# Tuning a helical minibinder against a GHMP kinase domain

A binding site made mostly of exposed strands poses an awkward chemical problem. Greasy, aromatic and polar side chains lie side by side, so a binder must cover the nonpolar patches without stranding the hydrogen-bonding groups between them. Here the site belonged to a GHMP kinase N-terminal domain-containing protein from Bacillales, and the binder was an 81-residue helical miniprotein.

Target sequence: MRLKVGKGEAHGTFGELLQGVLPSGQDFLVTFPVDRYSTCQFVYSAQDEDLCVHPSWKRKSLYFGQRILDYYHLPIKGTLYLESQLQQGKGLASSTADMMATVKAIESCYDINVPTEVIEEILRDIEPSDGIMYPGIVSYYHKEVKLREWIGECPPLTVIALDEGGEVNTVDFNCKPKPFTDEEKQEYGMLLEKITAAIRAQDAEAIGEVATRSAELNQKLHPKKMFAEVKRICRSIEGTGIVTAHSGTFIGILLSENDSAYSEKVKEGLSLLKQLGCPTEIFHSMSTIERKKVLV

Starting binder: MSSAELAEILYEELYGFNLSLKRFLERNKDAYGKNEELRRIMNAFFSLITRFINNIDDREELEEIREELEEVREDFERFIQ

The predicted pose of the binder on its target:
């Protein structure tokens, strides 16, 4: 066998449904998986001298691939070809999604199964990470790269979003002191309990209430310029809530896909957001049904 | 020639083109963000990689991919002039 090949893909996130600091002092988030993907194609030849990545600037994925191959005593050779629907520095989990696509491509190539614990061990050496390696929605200690709790499946939600522009370095953001009071940390604990119950009940309204409060609290740490305008638009269309990329540049309005007025709200809300003069996009929550289709 | 032999040849050609892209991108770090044509070329190349992997035993498809790689390479050569 002269050539070996593998393919993997991983979804990103639209920011987080909730992110803050617990009374324990631990930083945490609740994931929000969306139907935007990073894809990795891995091609290995015994004639290769080393492992390369395309595009060449995806250095974290190169390092991650080297560490996975080394862990399994596999040849550190071949090329990782990456393509992403997730822009860097926007709060979409682009880097973690690239690395998850990479490990899946290596698994496919060598017919191995890399345990999540090994993935997390290697990621801790690279960056704080979102919990996208877990199915559905989790609460996650992103600075520790550690699962807090598997919560449940994401309900069918749409985000009509705007991008304020620029880029946010996630490492620099996570190094800053968090200016939250003890009362606010207690509130984060209550919000986490509330959203956990809401997700398990598929209660989009309660999810939206928690996401909105999280975005409000985050204004003191990483203010969105358009927050007040997006909040006003959300109210005017009776949107489910506001969701933010807590360490990124996107902010959006949640809409339940089960809403009888869904199509009208998407159209009107998107039109109003476009009037604010920032680029706009639509994201959809990642469901178990969509994941089954992708796996075929 | 066999599909296996063609696949090895095409792999080397795809690898060589990737090296050309890598060299250009390292010397021109702003080019990806500024140039829609470069992004189109890179997307076309990624599509060829995907097709190669999915059709590694299909001689006719490998021949078609090889022809399309030549077109992508010509587009890139025009772009960098």
């Amino acid at each position: 066998m002269r050539l070996k090949v593998g393919k993997g893909e991983a979804h990103g996130t639209f920011g987080e449904l909730l992110q803050g600091v617990l009374p324990s002092g631990q930083d945490f988030l609740v994931t929000f998986p969306v139907d935007r993907y990073s894809t990795c194609q891995f091609v290995y030849s015994a004639q290769d001298e080393d492992l390369c990545v395309h595009p060449s600037w995806k250095r974290k994925s190169l390092y991650f691939g080297q560490r996975i191959l080394d862990y399994y005593h596999l040849p550190i050779k071949g090329t990782l070809y990456l393509e992403s629907q997730l822009q860097q520095g926007k709060g979409l989990a682009s880097s973690t999604a690239d690395m998850m696509a990479t490990v899946k491509a290596i698994e496919s190539c060598y017919d191995i199964n890399v345990p999540t614990e090994v993935i997390e061990e290697i990621l801790r050496d690279i960056e704080p990470s979102d919990g996208i390696m877990y199915p559905g929605i989790v609460s996650y200690y992103h600075k520790e790269v550690k699962l807090r709790e598997w919560i449940g499946e994401c309900p069918p939600l749409t985000v009509i979003a705007l991008d304020e522009g620029g880029e946010v370095n996630t490492v620099d953001f996570n190094c800053k002191p968090k200016p939250f009071t003890d009362e606010e940390k207690q509130e984060y604990g209550m919000l986490l309990e509330k959203i956990t119950a809401a997700i398990r009940a598929q209660d989009a309204e309660a999810i939206g209430e928690v996401a909105t409060r999280s975005a409000e609290l985050n204004q003191k740490l990483h203010p969105k310029k358009m927050f007040a305008e997006v909040k006003r638009i959300c109210r005017s269309i009776e949107g489910t809530g506001i969701v933010t990329a807590h360490s990124g540049t996107f902010i959006g309005i949640l809409l339940s896909e089960n809403d009888s007025a869904y199509s009208e709200k998407v159209k009107e809300g998107l039109s109003l957001l476009k009037q604010l003069g920032c680029p706009t996009e639509i994201f959809h929550s990642m469901s178990t049904i969509e994941r089954k289709k992708v796996l075929v | 020639m066999s599909s296996a032999e063609l696949a090895e040849i095409l792999y080397e050609e795809l690898y060589g083109f990737n090296l050309s892209l890598k060299r250009f991108l390292e010397r021109n770090k702003d080019a990806y963000g500024k140039n829609e044509e470069l992004r189109r070329i890179m997307n076309a190349f990624f599509s060829l990689i995907t097709r190669f992997i999915n059709n590694i035993d299909d001689r006719e498809e490998l021949e078609e991919i090889r022809e399309e790689l030549e077109e992508v390479r010509e587009d890139f050569e025009r772009f960098i002039q």

All structures and outcomes below were computed predictions, with no experimental check. Each round made substitutions in the incumbent, the best binder so far, and was compared with it.

Round 1. A7L and Y32R changed the binder's Ala7, which grazed the target's Leu3, and Tyr32, which lay against the target's Trp57. Predicted binding was essentially unchanged, and the starting design remained the incumbent. Neither new residue kept a steady contact, and the binder adopted a different pose, so the tie said little about either position in the original arrangement.

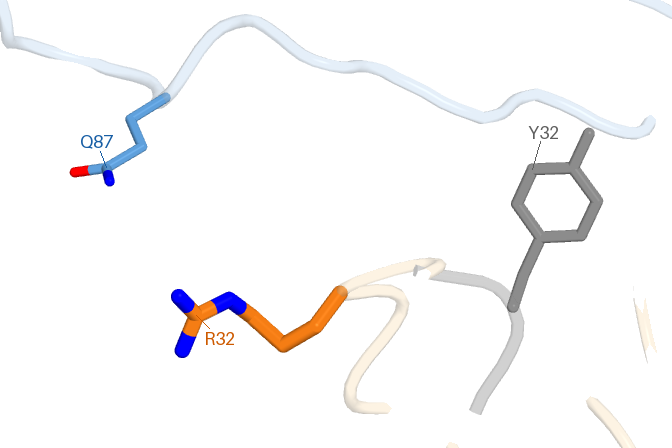
Y32R near the target's Gln87, with the old binder laid onto the new pose; the old side chain is gray, the new one orange and target residues blue. In every panel, a dashed line is a polar contact in that particular model; only those that persist from model to model count as bonds in the text.

Round 2. K22V replaced a lysine in the binder's first helix that rested on the target's Ser56. The substitution was expected to hurt and was dropped. Valine still reached Ser56, but contacts with the target's Tyr81, Pro55 and Thr39 were lost elsewhere. A branched residue less suited to helices may have disturbed the fit.

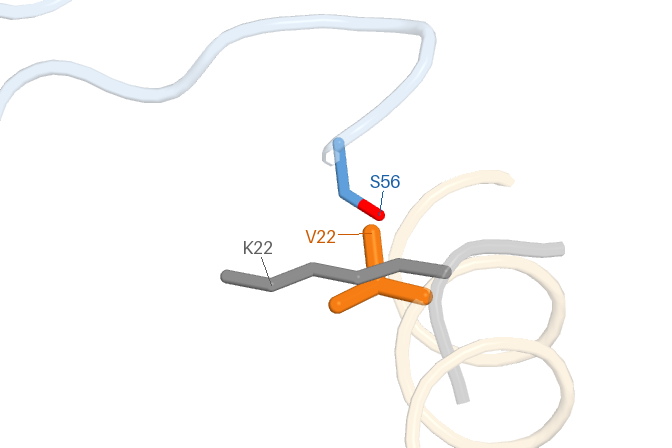
K22V beside the target's Ser56.

Round 3. L25Y altered the binder's contact with the target's Trp57, while F46V replaced a ring spanning the target's Thr39, Gln41, Tyr81, Leu82 and Glu83. Together they were predicted to diminish binding, and neither was kept. Tyr25 still met Trp57, but Val46 reached only Glu83. Losing the ring's broad coverage was a plausible cause, though the pairing left the blame uncertain.

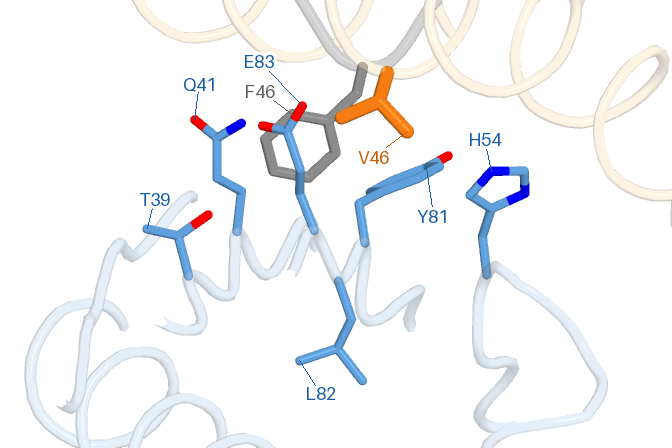
F46V with the target's Thr39, Gln41, His54, Tyr81, Leu82 and Glu83.

Round 4. The binder's Phe45, in the third helix, leaned on the target's His54 and Tyr81 until F45H swapped in a smaller, more polar ring. This was predicted to boost binding greatly, making it the new incumbent. His45 only brushed those residues, while the binder's Tyr11 traded a hydrogen bond with the target's Asp48 for one with Tyr81. Perhaps less bulk let neighboring side chains settle better.

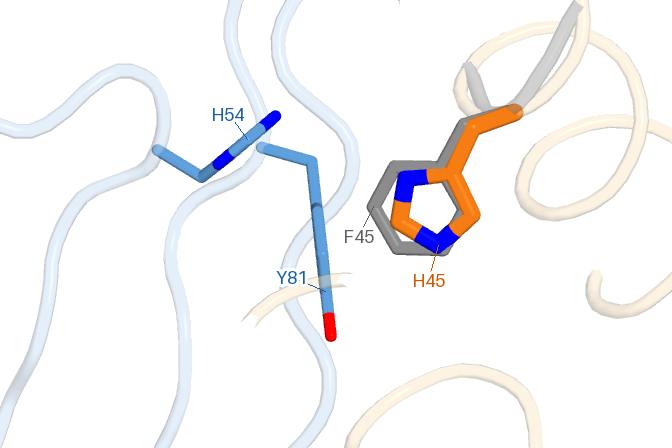
F45H next to the target's His54 and Tyr81.

Round 5. T50V and I53V came together in the third helix. The binder's Thr50 had touched and hydrogen-bonded to the target's Gln41, and Ile53 had contacted the target's Val5, Gln41 and Val43. The pair was expected to help, and both were carried forward. Val50 stayed against Gln41 without the bond, Val53 retained only Val5, and the binder's Ile56 also reached Val5. Compact nonpolar groups may have seated the helix better, but neither substitution could be credited alone.

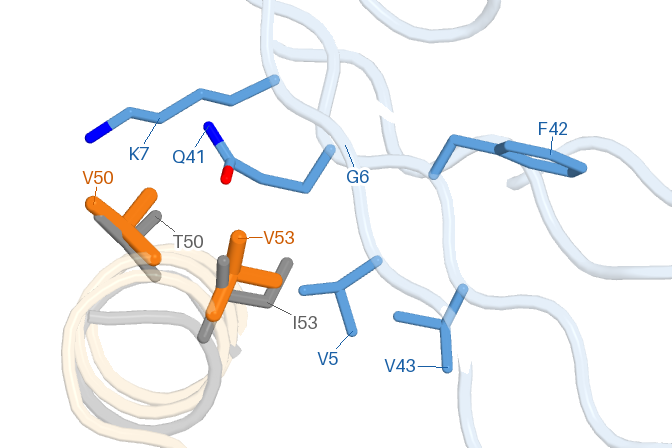
I53V and T50V among target residues including Val5, Lys7, Gln41 and Val43.

Round 6. L25Y was paired with F52I, changing binder residues that sat against the target's Trp57 and Leu3, respectively. Predicted binding fell sharply, so the incumbent stood. The variant could not be placed reliably, leaving no new contacts to read. Isoleucine may have covered Leu3 poorly, but Tyr25, now present in two setbacks, was also a suspect.

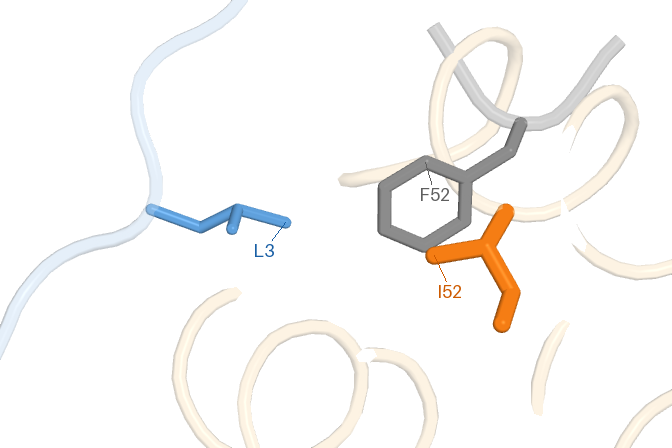
F52I beside the target's Leu3.

Round 7. A7L, at the binder's glancing contact with the target's Leu3, was combined with N18S. The binder's Asn18 had hydrogen-bonded to the target's His54 and nestled against both His54 and Tyr81. The combination was expected to hurt badly and was discarded. No trustworthy pose emerged. Serine might have been too short to reach His54, although a contribution from Leu7 could not be excluded.

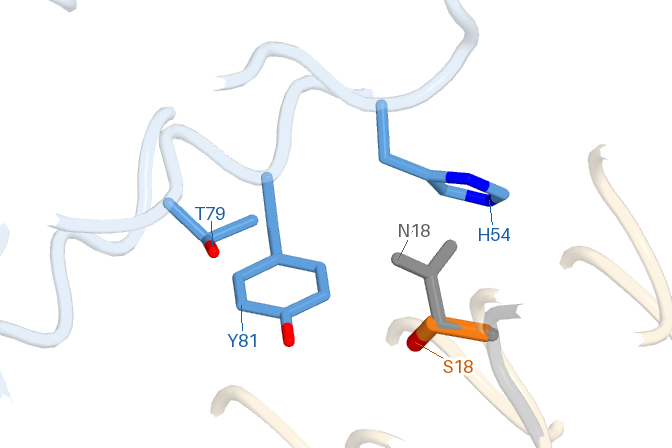
N18S with the target's His54, Thr79 and Tyr81, the variant laid onto the earlier design's pose.

Round 8. N28Y and N35D changed two binder loop residues with no lasting hold on the target. The prediction was for diminished binding, and both were left behind. The replacements made no steady contact either, while the binder's Glu8 gained a hydrogen bond to the backbone of the target's Met1. The contacts did not explain the decline.

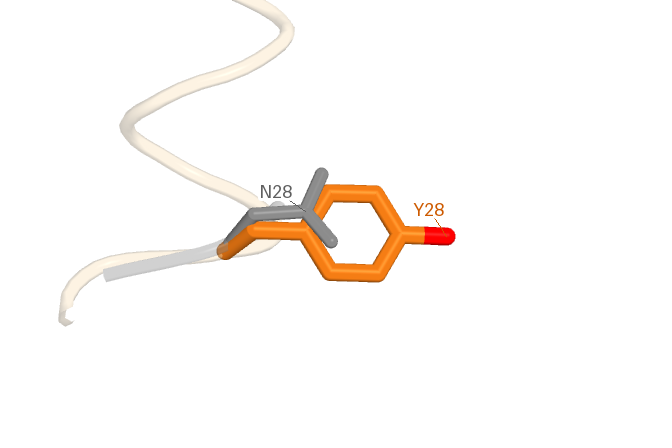
N28Y, with no target residue close enough to be drawn.

Round 9. F46Y added a hydroxyl to the binder ring that covered the target's Thr39, Gln41, Tyr81, Leu82 and Glu83. It was predicted to boost binding and joined the incumbent. Tyr46 kept most of that packing and formed hydrogen bonds with Gln41 and Thr39, including the latter's backbone. Tyrosine probably suited this mixed patch because it supplied both a broad surface and a polar partner.

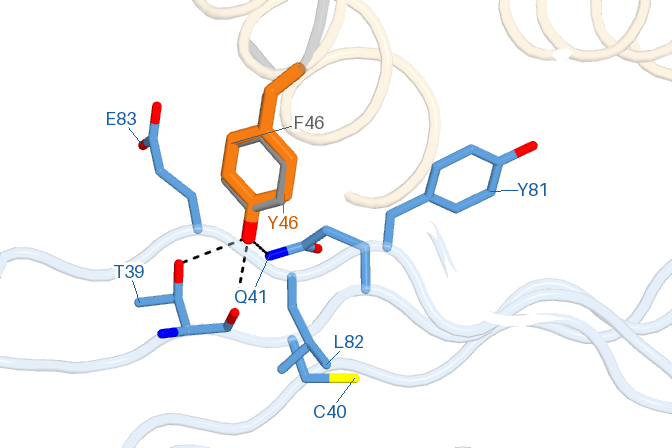
F46Y among the target's Thr39, Cys40, Gln41, Tyr81, Leu82 and Glu83.

Round 10. N18E put a longer, charged side chain in place of the binder asparagine that bonded to the target's His54 and touched Tyr81. A large loss of binding was predicted, and Asn18 stayed. The variant's placement was too uncertain to interpret. Taken with the serine variant, this suggested that the spot needed asparagine's particular reach and neutral amide.

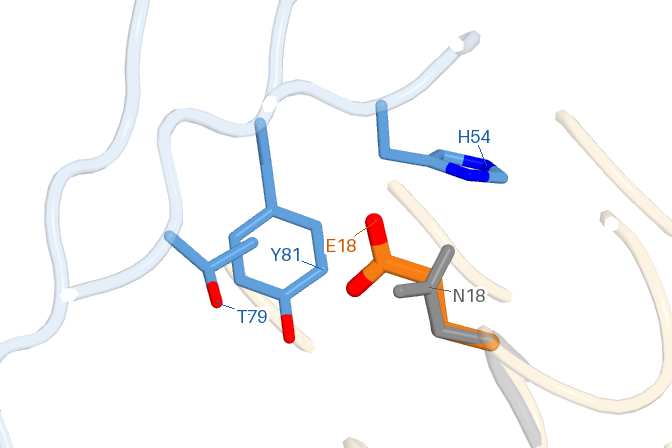
N18E with the target's His54, Thr79 and Tyr81, the variant laid onto the earlier design's pose.

Round 11. I49V trimmed a binder side chain lying on the target's Gln41 and Tyr81. It was expected neither to help nor to hurt, so the incumbent kept isoleucine. Valine preserved both contacts, which probably explained the tolerance. The binder's Tyr11 switched its hydrogen bond from Tyr81 back to the target's Asp48, suggesting that this bond alone did not account for the gain in round 4.

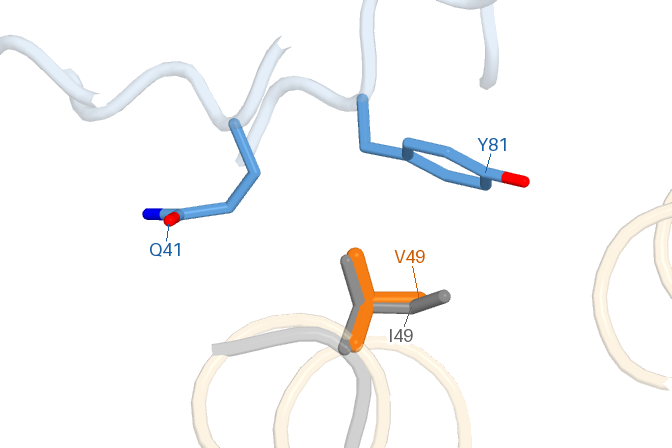
I49V against the target's Gln41 and Tyr81.

Round 12. The binder's Glu8 formed a salt bridge with the target's Arg2 and touched Leu3; E8T made it short and neutral. This was expected to hurt severely and was rejected. Thr8 held only Leu3, the pose shifted, and the binder's Asn18 and Leu21 slipped off the target's Tyr81 and His54, respectively. The charge pair had likely helped anchor the first helix.

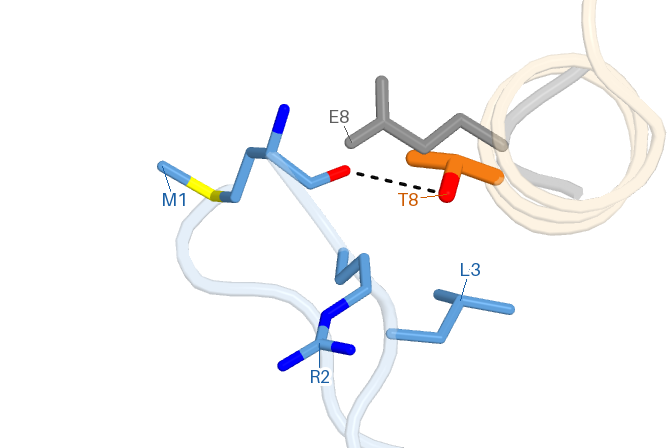
E8T near the target's Met1, Arg2 and Leu3.

Round 13. L25D introduced an acid at the binder's Leu25, by now only skimming the target's Trp57. It was predicted to diminish binding steeply and was not adopted. Asp25 made no steady contact, and the binder's Leu21 and Tyr32 lost the target's His54 and Trp57, respectively. Leucine may have supported these neighbors in a way that a short, charged group could not.

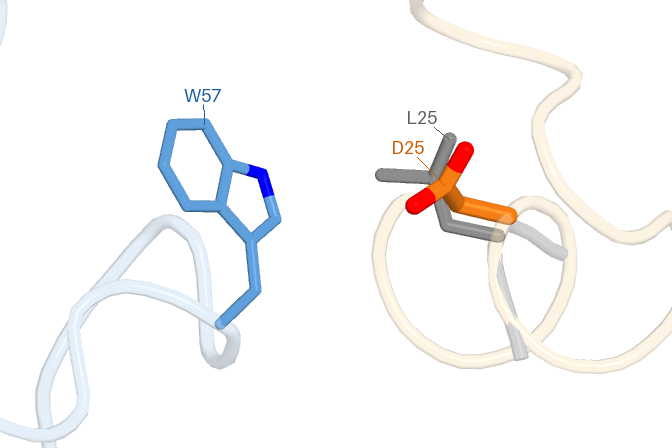
L25D near the target's Trp57.

Round 14. Y32E removed the binder's aromatic partner for the target's Trp57, in the second helix. The change was expected to hurt, and the incumbent held. Glu32 found no stable partner, and the binder's Leu21 left the target's His54. Ring packing probably mattered in this pose, since the earlier arginine variant had broken even only in a different one.

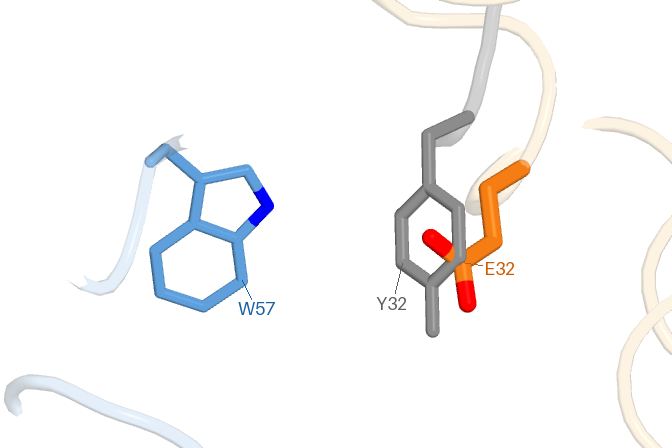
Y32E near the target's Trp57.

Round 15. E8N and N54L replaced the binder's Glu8, salt-bridged to the target's Arg2 and touching Leu3, and Asn54, hydrogen-bonded to the target's Lys7. Binding was predicted to diminish drastically, and both were rejected. No dependable pose was found. Losing the charge at position 8 might have sufficed, given round 12, so the value of Asn54 remained unresolved.

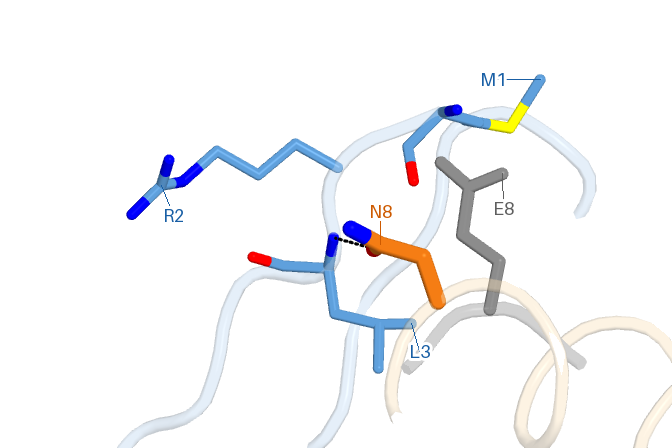
E8N with the target's Met1, Arg2 and Leu3.

The best design overall was the incumbent from round 9, carrying F45H, F46Y, T50V and I53V. Its interface was modelled with confidence, and it was predicted to bind far better than the start.

Final binder: MSSAELAEILYEELYGFNLSLKRFLERNKDAYGKNEELRRIMNAHYSLIVRFVNNIDDREELEEIREELEEVREDFERFIQ

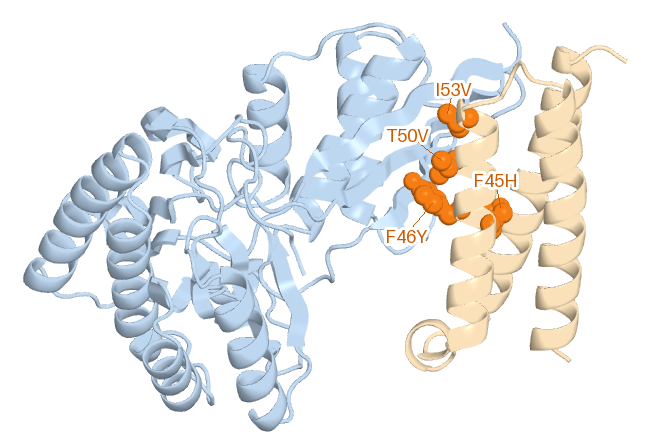
The whole final complex, with the target pale blue, the binder pale orange and side chains that differ from the start as orange spheres.

For this target, the predictions favored a binder with an acid at position 8 facing the target's Arg2, asparagine at 18 for His54, and tyrosine at 46 to cover Tyr81 while bonding to Thr39 and Gln41. Histidine beat phenylalanine at binder position 45, valines at 50 and 53 helped as a pair, and 49 accepted isoleucine or valine. The binder's Leu25 and Tyr32 suited the region around the target's Trp57, while Tyr11, Phe52 and Ile56 covered the target's Leu3, though none of those last three was tested alone. The predictions argued against removing the charge at 8, replacing Asn18, putting valine at 22 or acids at 25 and 32, and, less certainly, giving up the rings at 46 and 52.